# Shaping a minibinder against an RND transporter

The starting design is a helical minibinder of 91 residues, with its third and fourth helices resting against an RND transporter from unclassified Betaproteobacteria. All structures and outcomes here are computed, not measured.

The target, possibly a single domain of the transporter: MTATIAAFAFLVLASGSIHGAEGEAHKGQGTVNRVDANAGKVNLTHGPISSLKWPGMTMDFAVKDKQGLAKLKAGQKVEFKVAEQGKGQYVITEIAPVK

The starting binder: SDLSDEEIREIVEILVELALILEENPEAKRIFKEFLKKYATIKDIQRMYQLAMKERPKAPEDDEEEIKKYKIAMEILYEVYLELKEEEENQ

Structure prediction before any mutation:
């Protein structure tokens, strides 16, 4: 138990993330299906994200900075960064239109 | 045609149930991946992955073995996804 937690923490530190949190950012691309600015959420259809071993999927994301949602609308192609915020929970830390 | 929602769920449940065995037995894993590639489309694999992601335990005090099983299952599904995508591109 204690040794397992320490080994996990050591592996995270050894990954070379000096000032990063455990949730290193992963880049993705996709298309906005729906924006819920009040809830701070966006529904995206995104391509595969190999750094997370994710296939292409359509899913809802919470967005860290709700103001980043103001310029997005259905059909908008976007680039985004997603980070793990706990076991199995992911949040978009950056999102912007792509032309 | 696409697998039914029931078939998707059954396959994911079997994959998670067998995950630890498949991780330790490369031949069994290969056979299971061949089964998936024979009966599932890329879309079906995506549906399986998304179901597993939705259903995996999220609370940190949940069963660590169950969390590991879902991780293994999802990685296997991702491998099959990539293999099917590569085969599609070679047609």
């Amino acid at each position: 138990m204690t040794a397992t937690i320490a080994a996990f923490a050591f592996l995270v530190l050894a990954s070379g993330s000096i000032h990063g949190a455990e949730g290193e950012a992963h880049k993705g691309q996709g298309t906005v299906n729906r924006v819920d600015a009040n809830a701070g959420k966006v529904n995206l259809t995104h391509g595969p994200i190999s750094s997370l071993k994710w296939p292409g999927m359509t899913m809802d994301f919470a967005v860290k900075d709700k103001q980043g949602l103001a310029k997005l609308k259905a059909g908008q192609k976007v680039e985004f960064k997603v980070a793990e915020q706990g076991k199995g929970q992911y949040v978009i830390t950056e999102i912007a239109p792509v032309k | 045609s696409d697998l039914s929602d029931e078939e998707i769920r059954e396959i994911v449940e079997i994959l998670v149930e067998l995950a630890l065995i498949l991780e330790e037995n490369p031949e069994a894993k290969r056979i299971f991946k061949e089964f998936l590639k024979k009966y599932a489309t890329i879309k079906d694999i995506q549906r399986m992955y998304q179901l597993a992601m939705k259903e995996r335990p999220k609370a940190p005090e949940d069963d660590e073995e169950e969390i590991k099983k879902y991780k293994i299952a999802m990685e296997i599904l991702y491998e099959v996804y990539l293999e099917l995508k590569e085969e599609e591109e070679n047609q």

Binder Tyr49, Tyr78 and Tyr81 gather around the target loop from Lys53 to Gly56. Binder Gln46, Tyr49 and Tyr81 hydrogen-bond to that loop's backbone, and binder Glu75 forms a salt bridge with its Lys53. Binder Gln50 and Met53 cover the adjoining target strand, Met57 to Met59.

Each mutant is made from the best design so far, called the incumbent. Replacements always refer to the binder.

## Around the target's Lys53 loop

How do E75I and Y78Q change predicted binding? They erode it severely. Isoleucine cannot keep the salt bridge to target Lys53, and glutamine lacks the ring that lies against target Lys53, Trp54 and Pro55. Either loss could explain why the mutant cannot be placed reliably.

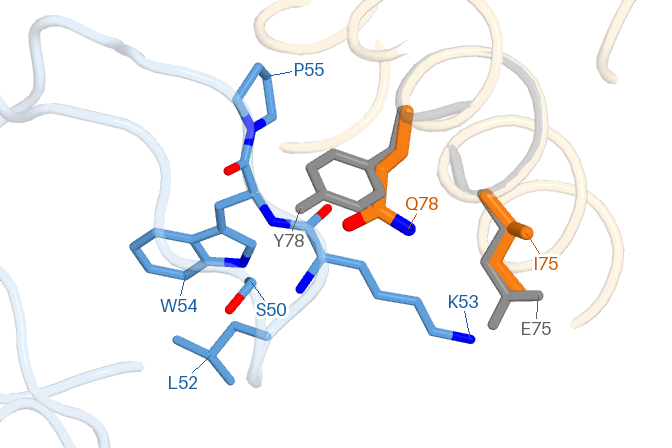
Y78Q and E75I are overlaid on the earlier pose, with old side chains gray, new ones orange, and target residues, including Lys53, Trp54 and Pro55, blue. Here and below, any dashes link polar atoms that lie close in one sampled model; only those that persist from model to model count as bonds in the text.

How would Q46Y, Y49M, Q50Y and E75Q change the interaction? They would greatly weaken it, according to the prediction. The original side chains hydrogen-bond to the target backbone at Gly56, Lys53 and Thr58 and supply the salt bridge. With all of them changed, no trustworthy binding position emerges, and no single replacement can be blamed.

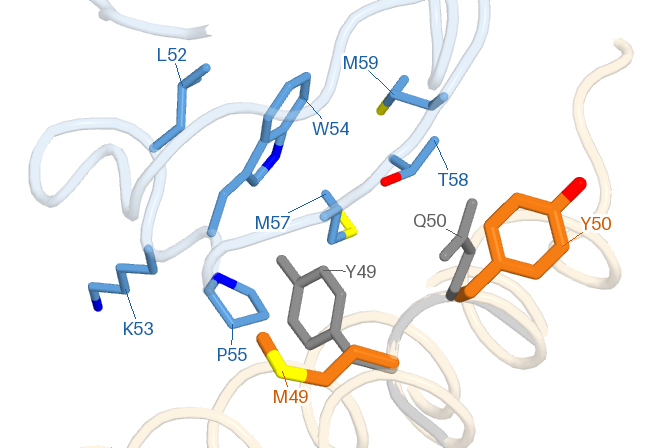
Y49M and Q50Y are overlaid on the earlier pose near target Trp54, Met57 and Thr58.

## Between the target's Lys53 and Lys87 loops

What is the predicted effect of R56W? Positive. Binder Arg56 only grazes target Gly88 and Tyr90, whereas tryptophan settles against target Lys87 and Gly88. The backbones of binder Pro57 and Ala59 also gain hydrogen bonds to that lysine, suggesting that the broad ring steadies a second foothold. This mutant becomes the incumbent.

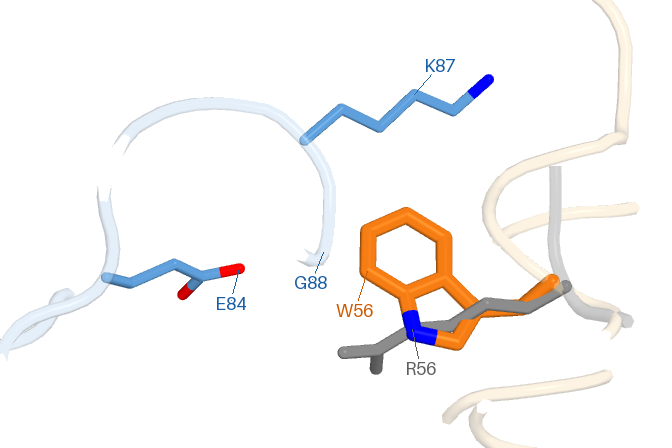
R56W appears with target Glu84, Lys87 and Gly88, the old binder overlaid on the new pose.

How do I21M, E23D, A28E and Y78F affect recognition of the target? Predicted recognition suffers badly, leaving no dependable pose. Of the binder residues replaced, only Tyr78 steadily touches the target, at Lys53, Trp54 and Pro55. Its hydroxyl may matter, or the other replacements may disturb the binder's fold.

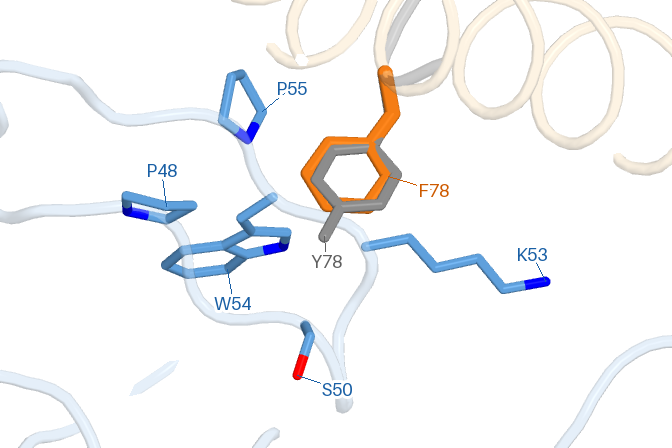
Y78F is overlaid on the earlier pose beside target Lys53, Trp54 and Pro55.

Do E6K, Y49F, W56R and A59V favour binding or disfavour it? They disfavour it in the prediction. Binder Arg56 again only brushes the target, and binder positions 57 and 59 lose their hydrogen bonds to target Lys87, which plausibly explains the decline. Binder Phe49 keeps its packing but cannot hydrogen-bond to target Lys53, while position 6 makes no lasting contact.

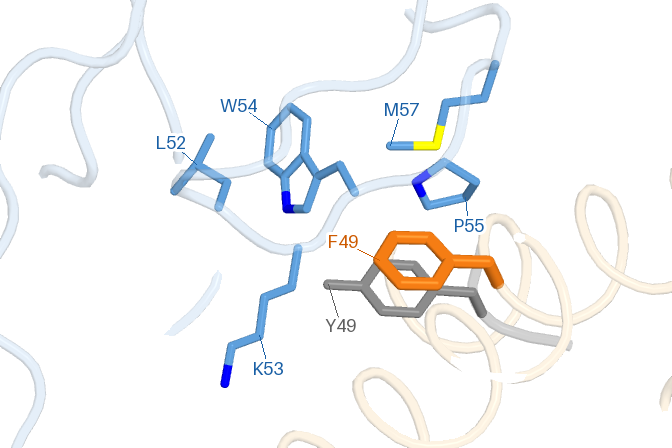
Y49F is shown with target Lys53, Trp54, Pro55 and Met57.

Briefly, what do L3M, E23R, N25D and E75M do to modelled binding? They erode it sharply. Unlike glutamate, binder Met75 neither pairs with nor rests against target Lys53, and the pose shifts. The other positions have no steady contact before or after, so the lost salt bridge is the likeliest cause, though it is not tested alone.

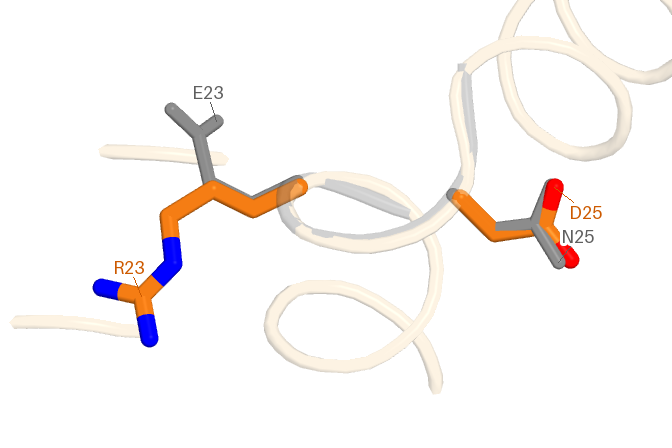
E23R and N25D are shown with the old binder overlaid on the new pose and no target residue nearby.

How would W56Y and P57A alter the interaction? They would be expected to strengthen it. Binder Tyr56 stays against target Lys87 and Gly88 and adds a backbone hydrogen bond to the lysine. Binder Ala57 keeps its own backbone bond and now touches target Gly88, and in the shifted pose binder Ile67 reaches target Lys87. A smaller ring and a freer backbone may allow a closer fit. Both replacements enter the incumbent.

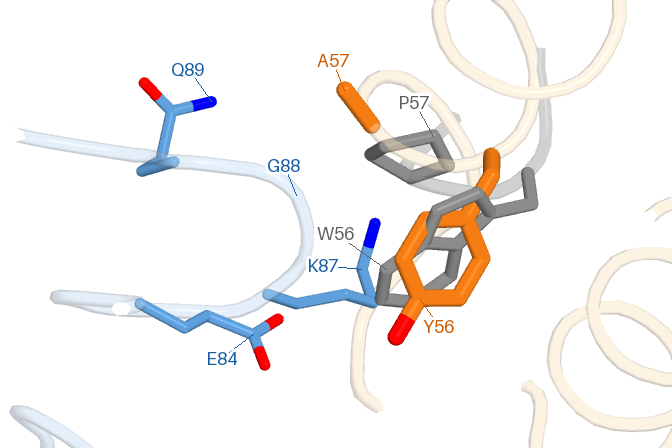
W56Y and P57A are shown beside target Lys87, Gly88 and Gln89.

What is the computed effect of Q46M, E61N, E75A and Y78R? Negative, and strongly so, with no reliable placement. The binder gives up side chains that hydrogen-bond to target Gly56, touch target Lys87 and pair with target Lys53. Arginine also puts a positive charge where a ring lay against that last lysine, which may add repulsion.

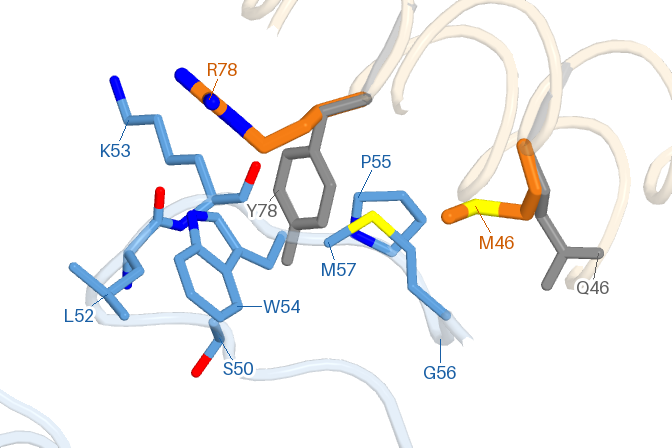
Y78R and Q46M are overlaid on the earlier pose near target Lys53, Trp54, Pro55 and Gly56.

What happens to recognition with E61D and Y78L? It is predicted to suffer greatly. Binder Asp61 turns a simple contact with target Lys87 into a salt bridge, and binder Gln46 gains packing against target Gly56. However, binder Leu78 touches target Lys53 and Pro55 without reaching Trp54, and binder Glu75 loses its hold on Lys53. The tyrosine may therefore help organise the neighbouring salt bridge.

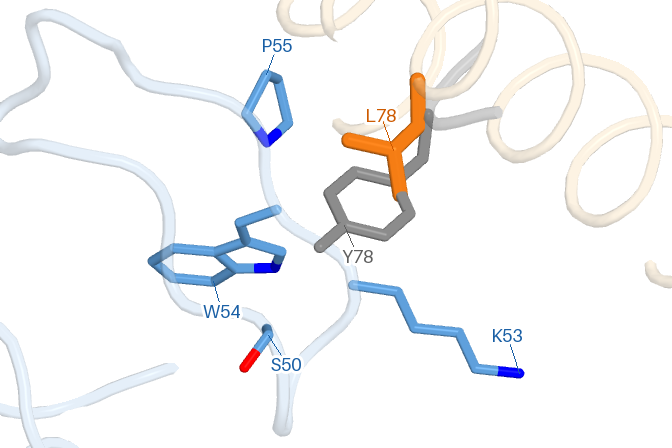
Y78L is shown with target Lys53, Trp54 and Pro55.

## Around the binder loop after helix 3

Is binding favoured or disfavoured by Y56F and A59Y? Disfavoured, the prediction says. Both positions keep their backbone hydrogen bonds to target Lys87, and the ring at binder position 56 keeps its packing, but binder Ala57 loses touch with target Gly88. The missing hydroxyl or the added bulk may loosen the fit.

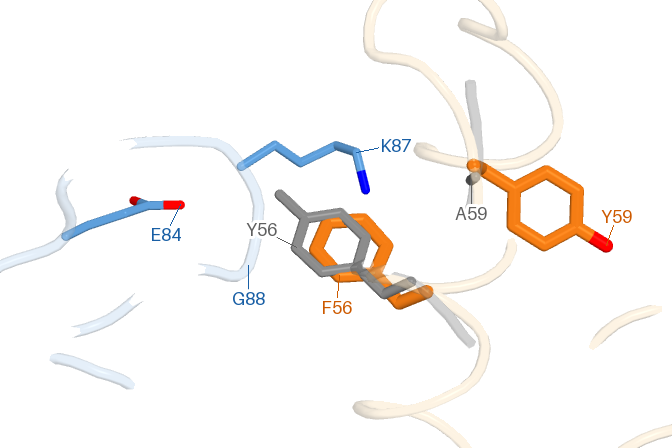
Y56F and A59Y are shown near target Glu84, Lys87 and Gly88.

In short, how does E61D alone change predicted binding? It leaves binding about as it is, and the incumbent stays. The shorter acid again forms a salt bridge with target Lys87, for no clear benefit, perhaps because water competes for both charges. This points to Y78L as the cause of the large loss when the two are combined.

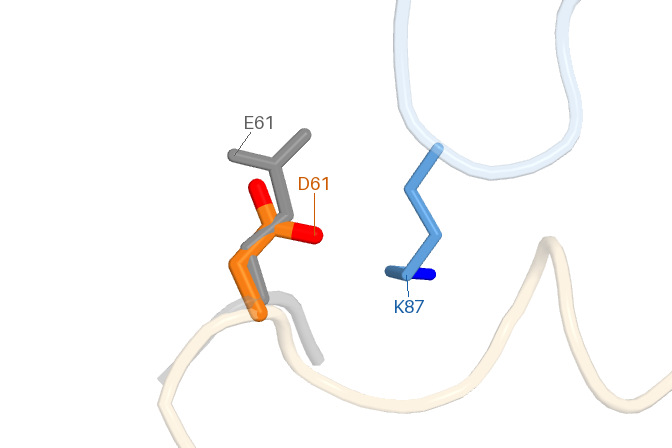
E61D is shown beside target Lys87.

How would Q50N, K58A, A59I and Y81Q change the interaction? They would weaken it drastically in the model, leaving the pose uncertain. Asparagine may be too short to reach target Met57 and the Thr58 backbone, and glutamine lacks the phenol ring that meets target Pro55 and hydrogen-bonds to Gly56. Binder positions 58 and 59 border target Lys87 in the incumbent and could also contribute.

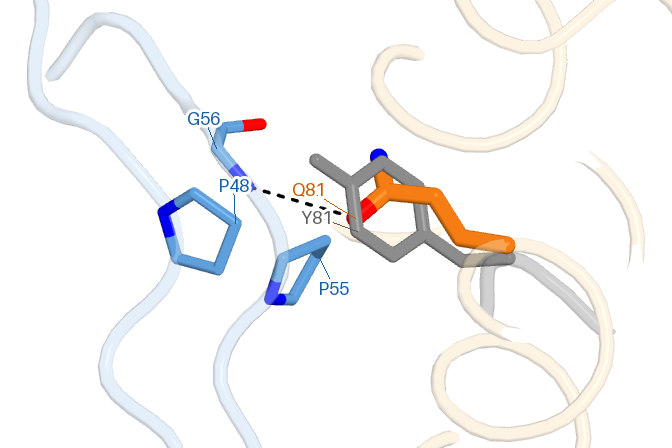
Y81Q is shown with target Pro48, Pro55 and Gly56.

## The helix 3 face and its surroundings

What is the predicted effect of I31R, K58E, K85E and E89A? Neutral, so none is kept. Binder position 58 only skims target Lys87 with either charge, and the other positions stay out of steady contact.

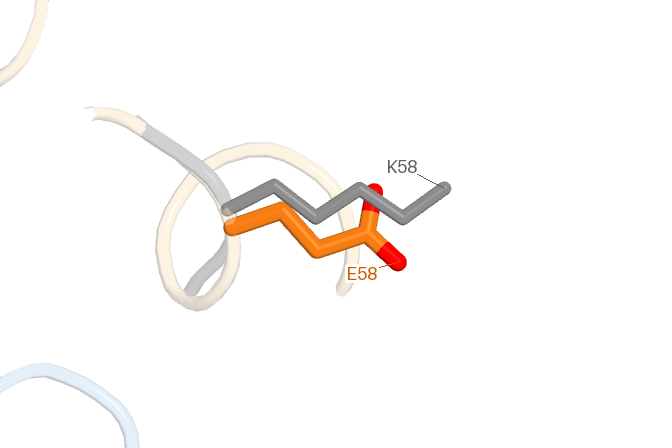
K58E is shown with the old binder overlaid on the new pose and no target residue close enough to draw.

How does I8V affect recognition of the target? Computed recognition looks essentially the same, and the incumbent stands. Neither isoleucine nor the smaller valine at this helix 1 position makes lasting contact with the target.

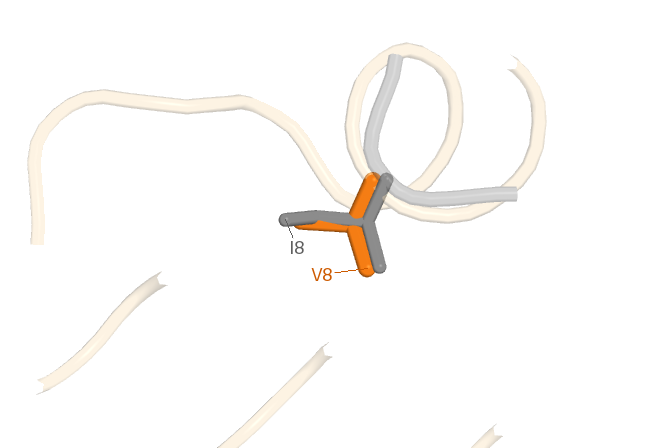
I8V is shown with no target residue nearby.

Do I8V, K43R, Y49F and I67L favour binding or disfavour it? They are predicted to favour it, and all four join the incumbent. Binder Phe49 still lies against target Trp54, Pro55 and Met57 but loses the hydrogen bond to target Lys53. Binder Leu67 touches target Lys87 as isoleucine does, and positions 8 and 43 remain out of steady contact. These contacts do not explain the gain, though they suggest that position 49 needs its ring more than its hydroxyl.

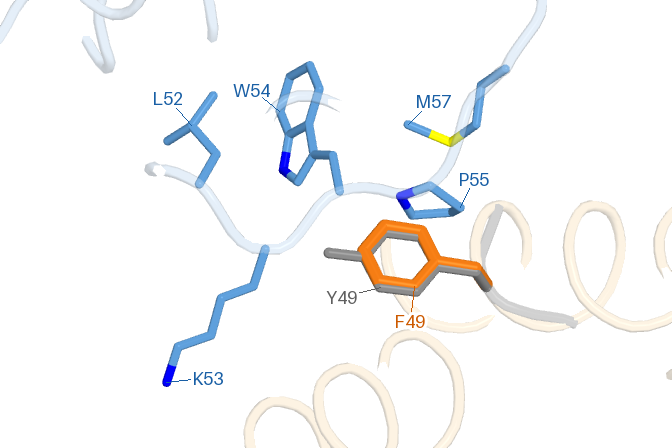
Y49F appears beside target Lys53, Trp54, Pro55 and Met57.

Put briefly, how do M53L and K58E change modelled binding? They leave it much as it is, and neither is kept. Binder Met53 reaches target Trp54, Met57, Met59 and Tyr90, while leucine meets only the tryptophan. Binder position 58 still just grazes target Lys87. Methionine's longer reach therefore seems dispensable.

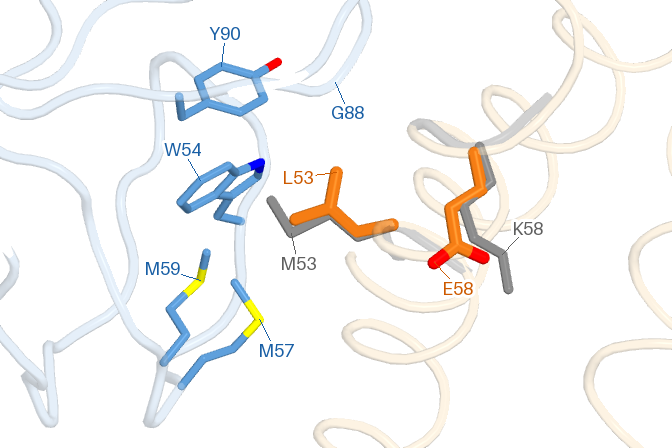
M53L and K58E appear with target Trp54, Met57, Met59 and Tyr90, the old binder overlaid on the new pose.

## The whole interface

The best design carries I8V, K43R, Y49F, R56Y, P57A and I67L. It is predicted to bind far better than the start, through a confidently modelled interface.

Its sequence: SDLSDEEVREIVEILVELALILEENPEAKRIFKEFLKKYATIRDIQRMFQLAMKEYAKAPEDDEEELKKYKIAMEILYEVYLELKEEEENQ

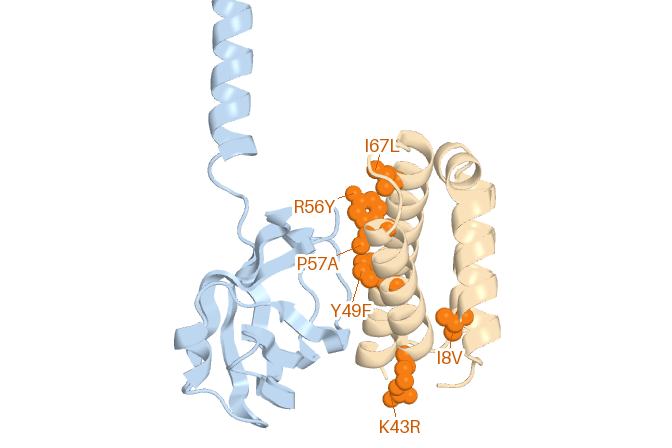
The final complex shows the target in pale blue and the binder in pale orange, with side chains that differ from the start as orange spheres.

The predictions favour a binder that holds both target loops. Around target Lys53 to Gly56, they favour an acid at binder position 75, tyrosines at 78 and 81, and an aromatic ring at 49. Glutamines at binder positions 46 and 50 supply hydrogen bonds to the target backbone, and position 53 appears to accept either methionine or leucine. Most of these preferences are inferred from combined replacements.

At target Lys87 and Gly88, the predictions favour an aromatic residue at binder position 56, with Tyr56 beside Ala57 the best pairing tried. Backbone hydrogen bonds carry much of this contact, with a hydrophobic side chain at binder position 67 alongside.

The changes to avoid are removing the charge at binder position 75, replacing Tyr78, returning to arginine at 56 and, less certainly, enlarging Ala59. Every mutant containing one of these is predicted to bind less well than its incumbent.